The starting design is a 69-residue minibinder with three helices, modelled against a putative secreted protein from Edaphobacter aggregans.

Target sequence: MIELDEAAAGRPVTMQVGERVRITLPENRTTGYRWQVGGDCAGILAVEDDEAKPGSGVPGAGGERVWVFAAKAEGRCELRFESVRAWEKSSTGKTASFPVAVMKG

Starting design: NKIEEIILKFIEEKLDNINGFAFYYLYILIKKIYKEVQSSKKFSKEFKKKMKKIYEFTEEEYQVLLKNQ

The predicted pose of the binder on its target:
Amino acid sequence: MIELDEAAAGRPVTMQVGERVRITLPENRTTGYRWQVGGDCAGILAVEDDEAKPGSGVPGAGGERVWVFAAKAEGRCELRFESVRAWEKSSTGKTASFPVAVMKG
Amino acid sequence: NKIEEIILKFIEEKLDNINGFAFYYLYILIKKIYKEVQSSKKFSKEFKKKMKKIYEFTEEEYQVLLKNQ
Repeated sequence: MIELDEAAAGRPVTMQVGERVRITLPENRTTGYRWQVGGDCAGILAVEDDEAKPGSGVPGAGGERVWVFAAKAEGRCELRFESVRAWEKSSTGKTASFPVAVMKG
Repeated sequence: NKIEEIILKFIEEKLDNINGFAFYYLYILIKKIYKEVQSSKKFSKEFKKKMKKIYEFTEEEYQVLLKNQ
């Protein structure tokens, strides 16, 4: 399992078919901001899990949003995350991008 | 519409600076604003839809806070 966080954004990640990546991004849900995932990875990566986790016991601290993707096919793509509020038409929050290369094992 | 922009900016500024302890008071305020906006003919349909989404969001978060007491 490959582990990525916000600090890894922008850096290419290499995977083999059958590998998984867990991406953890900060998310304070009480602000109304929620991460949305996009990009062009359909057919190369599949979402296996998408979970919001509360902060690790610190009152008033924001939580985390966690995804698990499985590499299904060889290819290159980019996972693009946008932090958005449901009532806004365009993102005013943070973004994070992860270029991905999936290689045959 | 300036008044719609002022209301939205006020709510967003409060949400930007909110902590978990103050969320209950902000929820009560947003609920009052929502009810006034929905009952008034001075606000656009688009703004009423935005306020509904804001209110639904705060209701959901308030319920989560109640369950995690």

The binder's L15, K50, K53, I54 and F57 gather around the target's W87, while its I18, F23 and F57 rest against the target's T30. Salt bridges join binder D16 to target R85, and binder E61 to target R29 and R34.

All structures and binding outcomes here come from computed models rather than measurements. Each design mutates the parent sequence, the best one so far.

## Design 1: position 61

What happens with E to S at position 61, in helix 3?

Result: Predicted affinity falls sharply. The glutamate pairs with the target's R29 and R34, whereas the serine variant cannot be placed reliably on the target. A short, neutral side chain probably cannot replace those salt bridges. The parent stays.

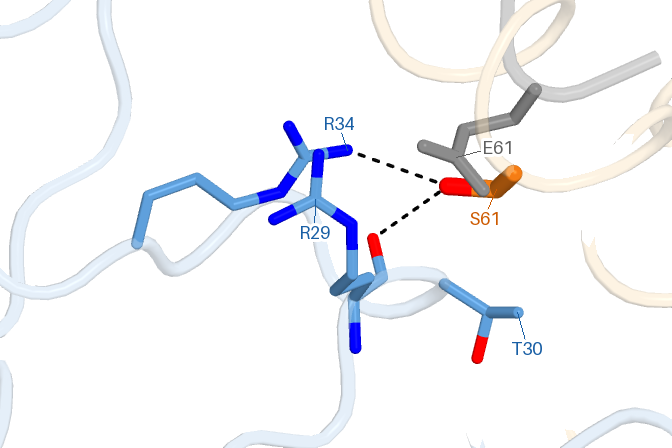
E to S at position 61 near target R29, T30 and R34, with the old side chain gray, the new one orange and target residues blue. Throughout, dashed lines are the polar contacts of just the one model drawn; the text counts only contacts that most of the models share.

## Design 2: positions 57 and 64

How does helix 3 respond to F to V at position 57 together with V to F at position 64?

Result: The pair is predicted to stabilize the complex. The smaller V57 gives up the target's T30, keeps G32 and W87, and forms a backbone hydrogen bond to R34. F64 reaches the target's R29, A52 and P54, where valine made no lasting contact. Binder E61 loses its bridge to R34. Neither mutation can be credited alone, and both carry forward.

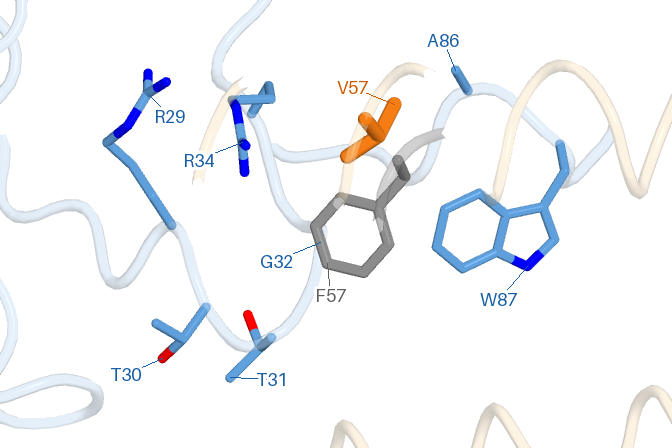
F to V at position 57, with target R29, T30, G32, R34 and W87.

## Design 3: position 12

What follows from E to F at position 12, in helix 1?

Result: The complex is predicted to be much less stable. Phenylalanine lies against the target's W87 but cannot keep glutamate's hydrogen bond to it. Binder L15, E46 and L53's predecessor K53 also lose contacts, so the ring may disturb the wider fit. The parent is kept.

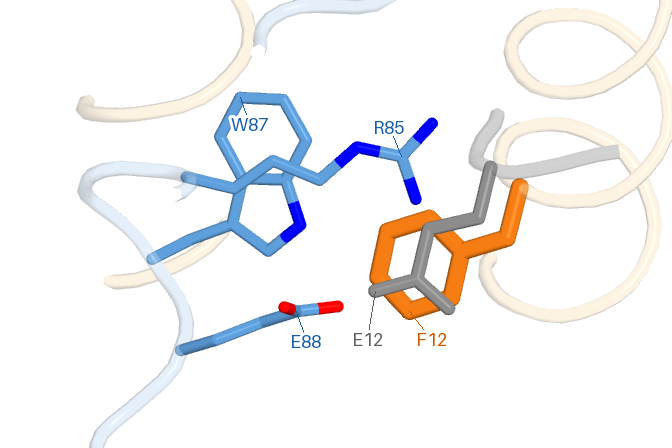
E to F at position 12, beside target R85, W87 and E88.

## Design 4: position 46

What does E to V at position 46, in helix 3, do?

Result: Predicted affinity drops steeply. Valine cannot make glutamate's salt bridge to the target's K89, and the model finds no dependable binding arrangement. That leaves the exact cause uncertain, and E46 stays.

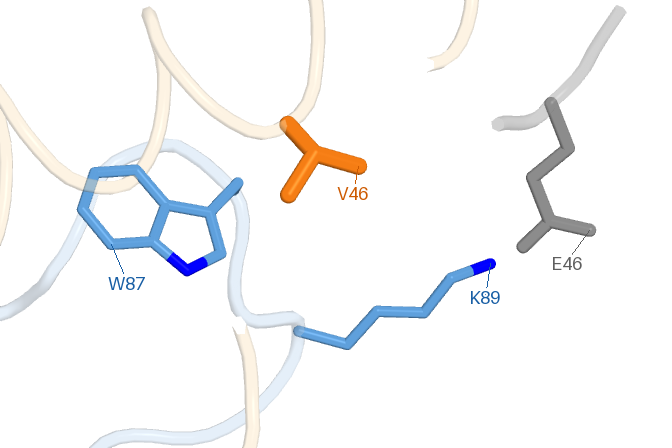
E to V at position 46, overlaid on the parent's pose near target W87 and K89.

## Design 5: position 12

How does the binder fare with E to K at position 12?

Result: Predicted affinity rises. The mutation removes a negative charge near the target's E88, and binder I18 gains contact with target T31. Yet lysine sits near the positive R85, and both the hydrogen bond to W87 and the bridge from binder E46 to K89 disappear. Relieving repulsion cannot be the whole explanation, since phenylalanine also removed that charge. K12 joins the parent sequence.

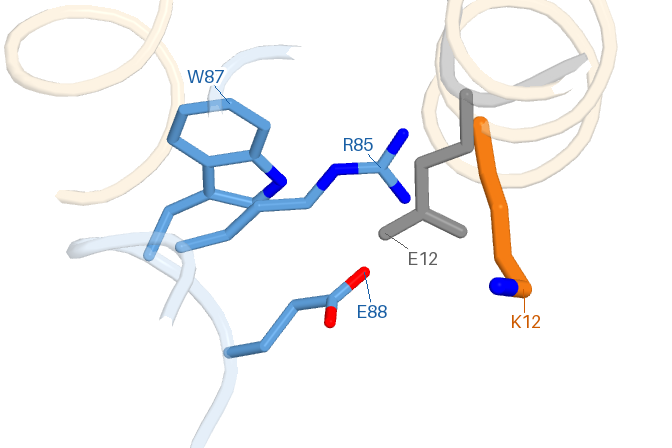
E to K at position 12, beside target R85, W87 and E88.

## Design 6: position 64

What comes of F to I at position 64?

Result: This is predicted to destabilize the complex greatly. The ring spans the target's R29, A52 and P54, while isoleucine only grazes R29. Binder V57 also loses its hold on target G32 and R34. Hydrophobic character alone seems insufficient without the ring's reach, and F64 remains.

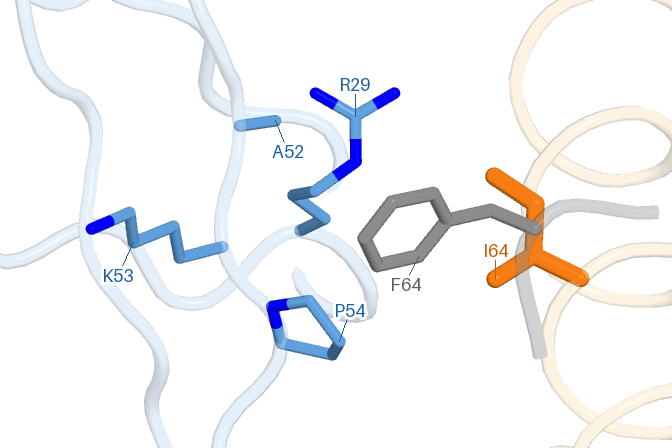
F to I at position 64, facing target R29, A52 and P54.

## Design 7: position 65

What is the effect of L to A at position 65, near the end of helix 3?

Result: A large fall in affinity is predicted. Leucine rests on the target's P59, and alanine has no consistent partner. A lone methyl group is probably too short to reach the proline ring. The parent is unchanged.

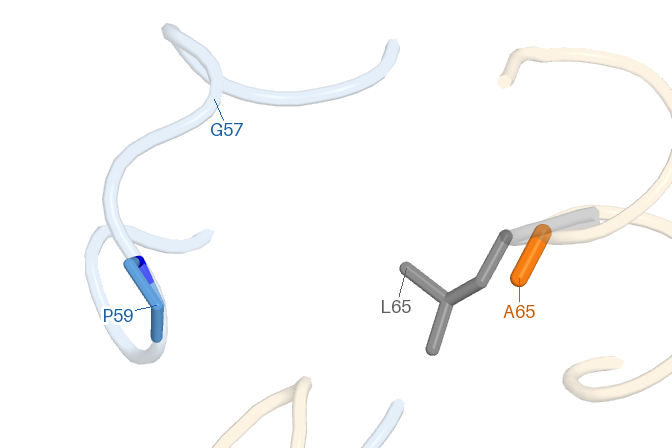
L to A at position 65, near target G57 and P59.

## Design 8: positions 12 and 65

What if K to Q at position 12 accompanies L to F at position 65?

Result: Predicted affinity is far lower. Q12 hydrogen-bonds to the target's W87 and F65 still meets P59, but binder F21 and Y24 lose P59, and I18 loses T31. Reasonable local contacts can thus come at a cost elsewhere. The two effects cannot be separated, and neither mutation is kept.

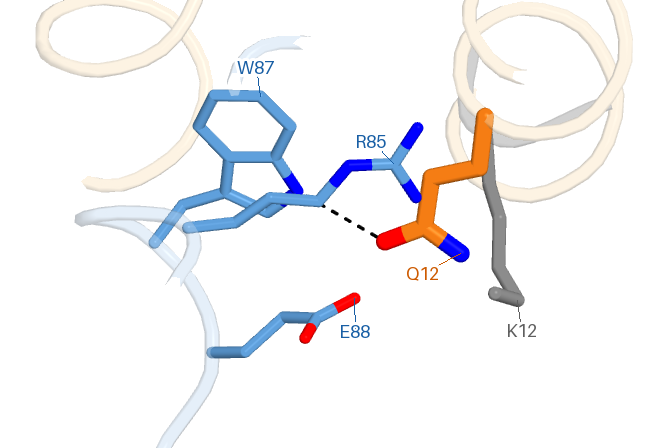
K to Q at position 12, beside target R85, W87 and E88.

## Design 9: positions 15 and 16

How does helix 1 take L to W at position 15 with D to E at position 16?

Result: Together they are predicted to destabilize the complex severely. In the parent, L15 fits against the target's T31 and W87, and D16 pairs with R85. The variant has no trustworthy placement. Tryptophan may crowd the site, or the longer acid may misplace its charge, so both are dropped.

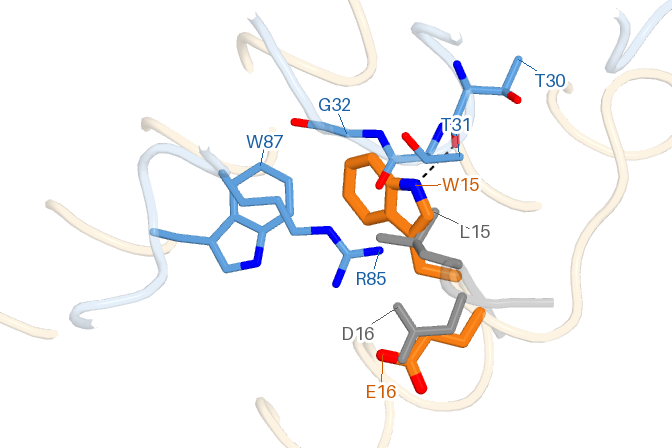
L to W at position 15 and D to E at position 16, with target T31, R85 and W87.

## Design 10: position 65

Where does L to V at position 65 lead?

Result: Predicted affinity falls. Like alanine, valine fails to hold the target's P59. Binder F21 and Y24 also slip off that proline, and G20 loses its backbone hydrogen bond to it. Leucine's length may help seat the whole cluster, and L65 stays.

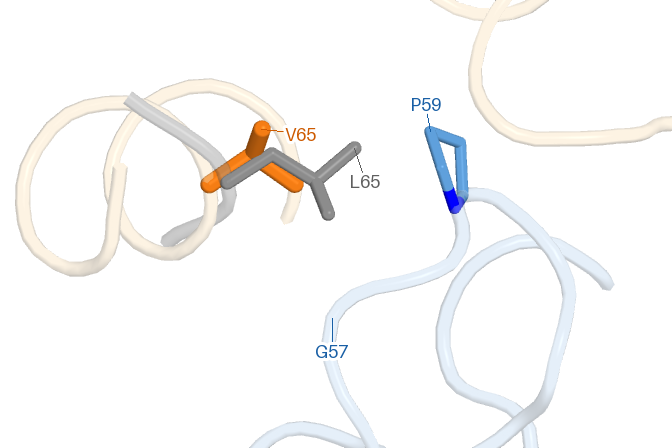
L to V at position 65, near target G57 and P59.

## Design 11: positions 23 and 64

What about F to T at position 23, in helix 2, combined with F to Q at position 64?

Result: The combination is predicted to destabilize the complex. T23 keeps the target's T30 and adds P59, but Q64 abandons R29, A52 and P54. Binder Y27 and E61 gain polar contacts, while V57 and E60 lose theirs with target R34. Losing the ring at 64 is a plausible cause, given design 6, though it is not isolated here. The parent stands.

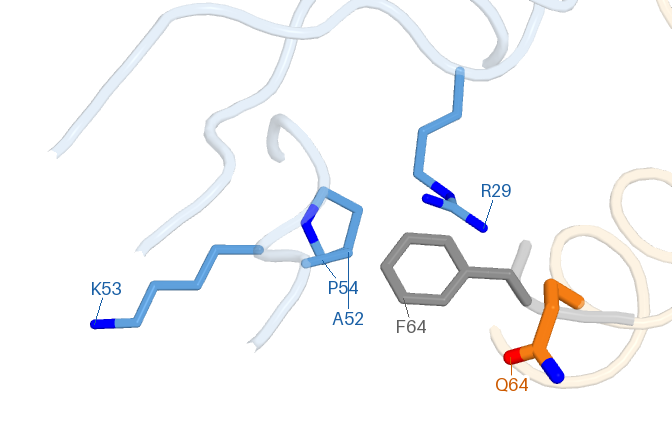
F to Q at position 64, facing target R29, A52 and P54.

## Design 12: position 60

What does E to R at position 60, in helix 3, bring?

Result: Predicted affinity declines sharply. Glutamate forms a salt bridge with the target's R34, whereas arginine finds no stable partner, and binder V57 loses G32 and R34. Two facing positive charges probably repel. E60 is retained.

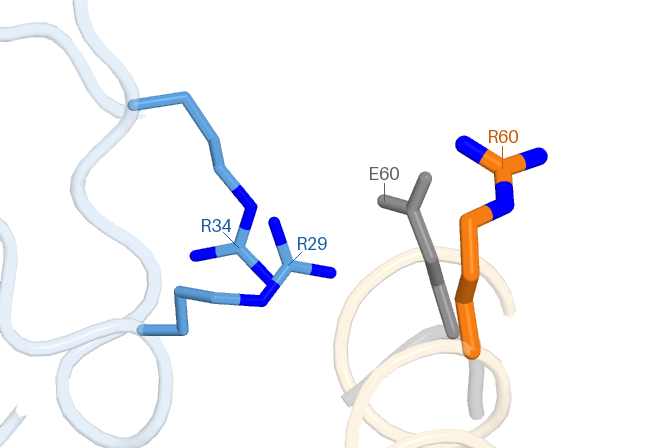
E to R at position 60, near target R29 and R34.

## Design 13: position 53

How does K to L at position 53, in helix 3, turn out?

Result: The mutation is predicted to stabilize the complex. Both side chains touch the target's A86 and W87, so the partners alone do not explain the gain. Leucine likely suits this nonpolar patch because it covers it without bringing a charge along. L53 carries forward.

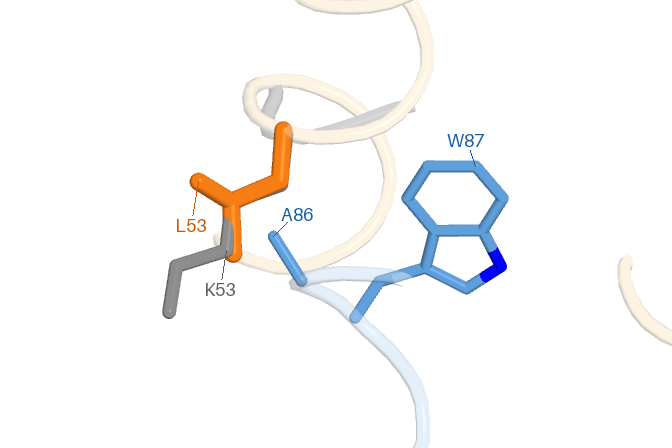
K to L at position 53, against target A86 and W87.

## Design 14: position 57

What happens with V to W at position 57?

Result: The predicted complex is much less stable. Tryptophan touches more of the target, adding Y33 to G32, R34 and W87, but the backbone hydrogen bond to R34 goes. Binder K50 loses W87 and L53 loses A86, suggesting that the bulk pushes the helix away. V57 remains.

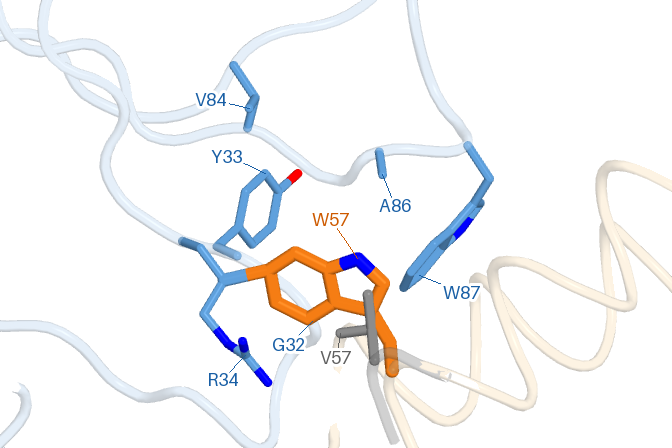
V to W at position 57, among target G32, Y33, R34, A86 and W87.

## Design 15: position 61

What follows from E to Y at position 61?

Result: Predicted affinity falls a long way. Tyrosine keeps the hydrogen bond to the target's T30 and adds one to the backbone of target G60. However, the salt bridge to R29 vanishes, as does binder F64's contact with that arginine. Together with the serine result, this suggests the negative charge matters. The parent is kept.

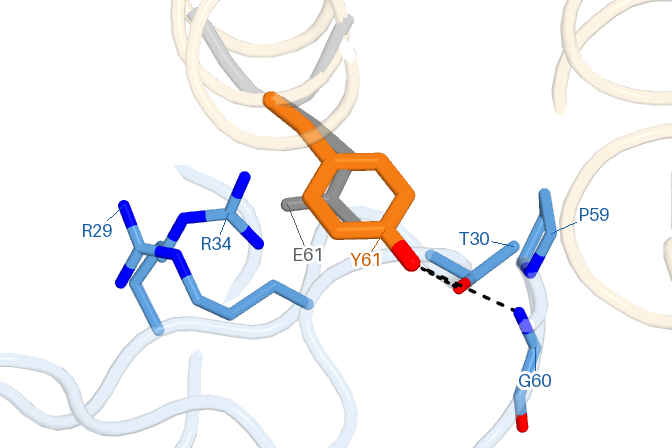
E to Y at position 61, with target R29, T30, R34 and G60.

## Design 16: position 23

What difference does F to Y at position 23 make?

Result: Predicted affinity goes down. Either ring lies against the target's T30, but with tyrosine, binder V57 and E61 lose their hydrogen bonds to target R34 and T30. The added hydroxyl may shift the fit, though the local contacts do not show how. F23 stays.

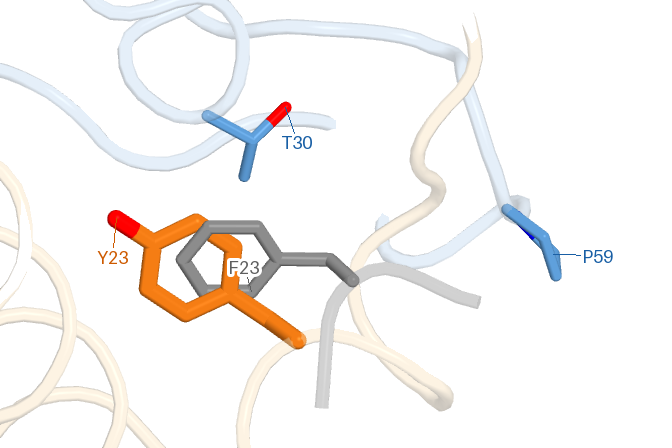
F to Y at position 23, near target T30 and P59.

## Design 17: position 19

What comes of N to Y at position 19, in the loop after helix 1?

Result: This is predicted to stabilize the complex. Asparagine only brushes the target's P59, while tyrosine lies across target V58, G60 and A61. The broad ring probably covers loop surface that the smaller amide left exposed. Y19 is kept.

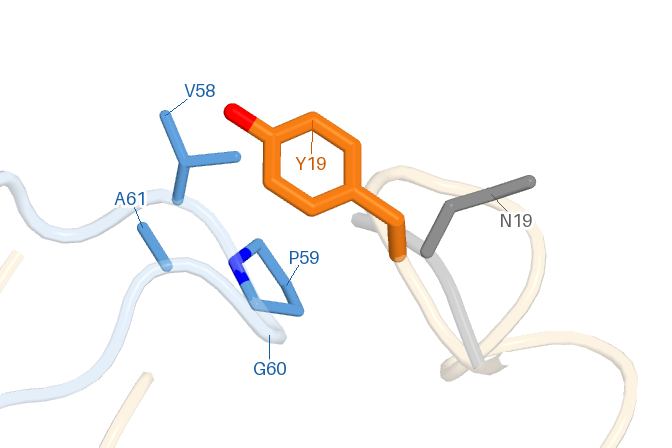
N to Y at position 19, along target V58, P59, G60 and A61.

## What the predictions favor

Design 17 is the best overall, with a confidently modelled interface and a predicted affinity far above the starting design's. It carries K12, Y19, L53, V57 and F64.

Final sequence: NKIEEIILKFIKEKLDNIYGFAFYYLYILIKKIYKEVQSSKKFSKEFKKKMKLIYEVTEEEYQFLLKNQ

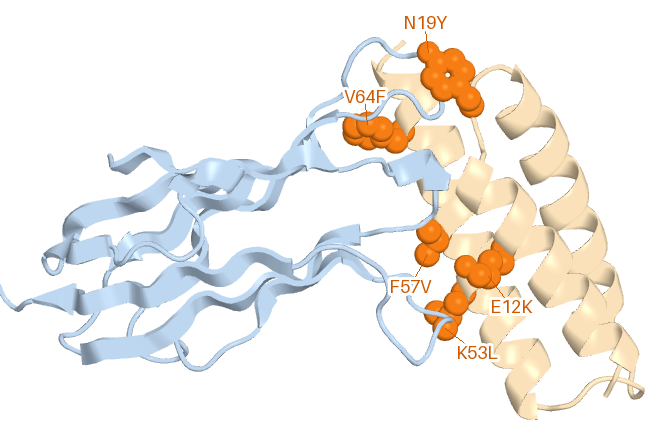
The final complex, with the target pale blue, the binder pale orange and side chains that differ from the start as orange spheres.

The predictions favor closely fitting nonpolar groups around the target's W87, supplied by binder L15, L53, I54 and a compact V57. Binder I18 and F23 cover the target's T30. The target's loop from P54 to A61 suits aromatic rings at binder positions 19 and 64, with leucine at 65 reaching P59.

Acidic side chains at binder positions 60 and 61 are favored opposite the target's R34 and R29. Binder D16 and E46 pair with target R85 and K89, although the evidence for those bridges is less direct. Lysine fares best at binder position 12, for reasons the contacts leave unclear.

The models argue against removing or reversing the charges at binder positions 46, 60 and 61, shrinking 64 or 65, and placing phenylalanine at 12, tyrosine at 23 or tryptophan at 57. An added contact offers little predicted benefit when it displaces the neighbors that already hold the target.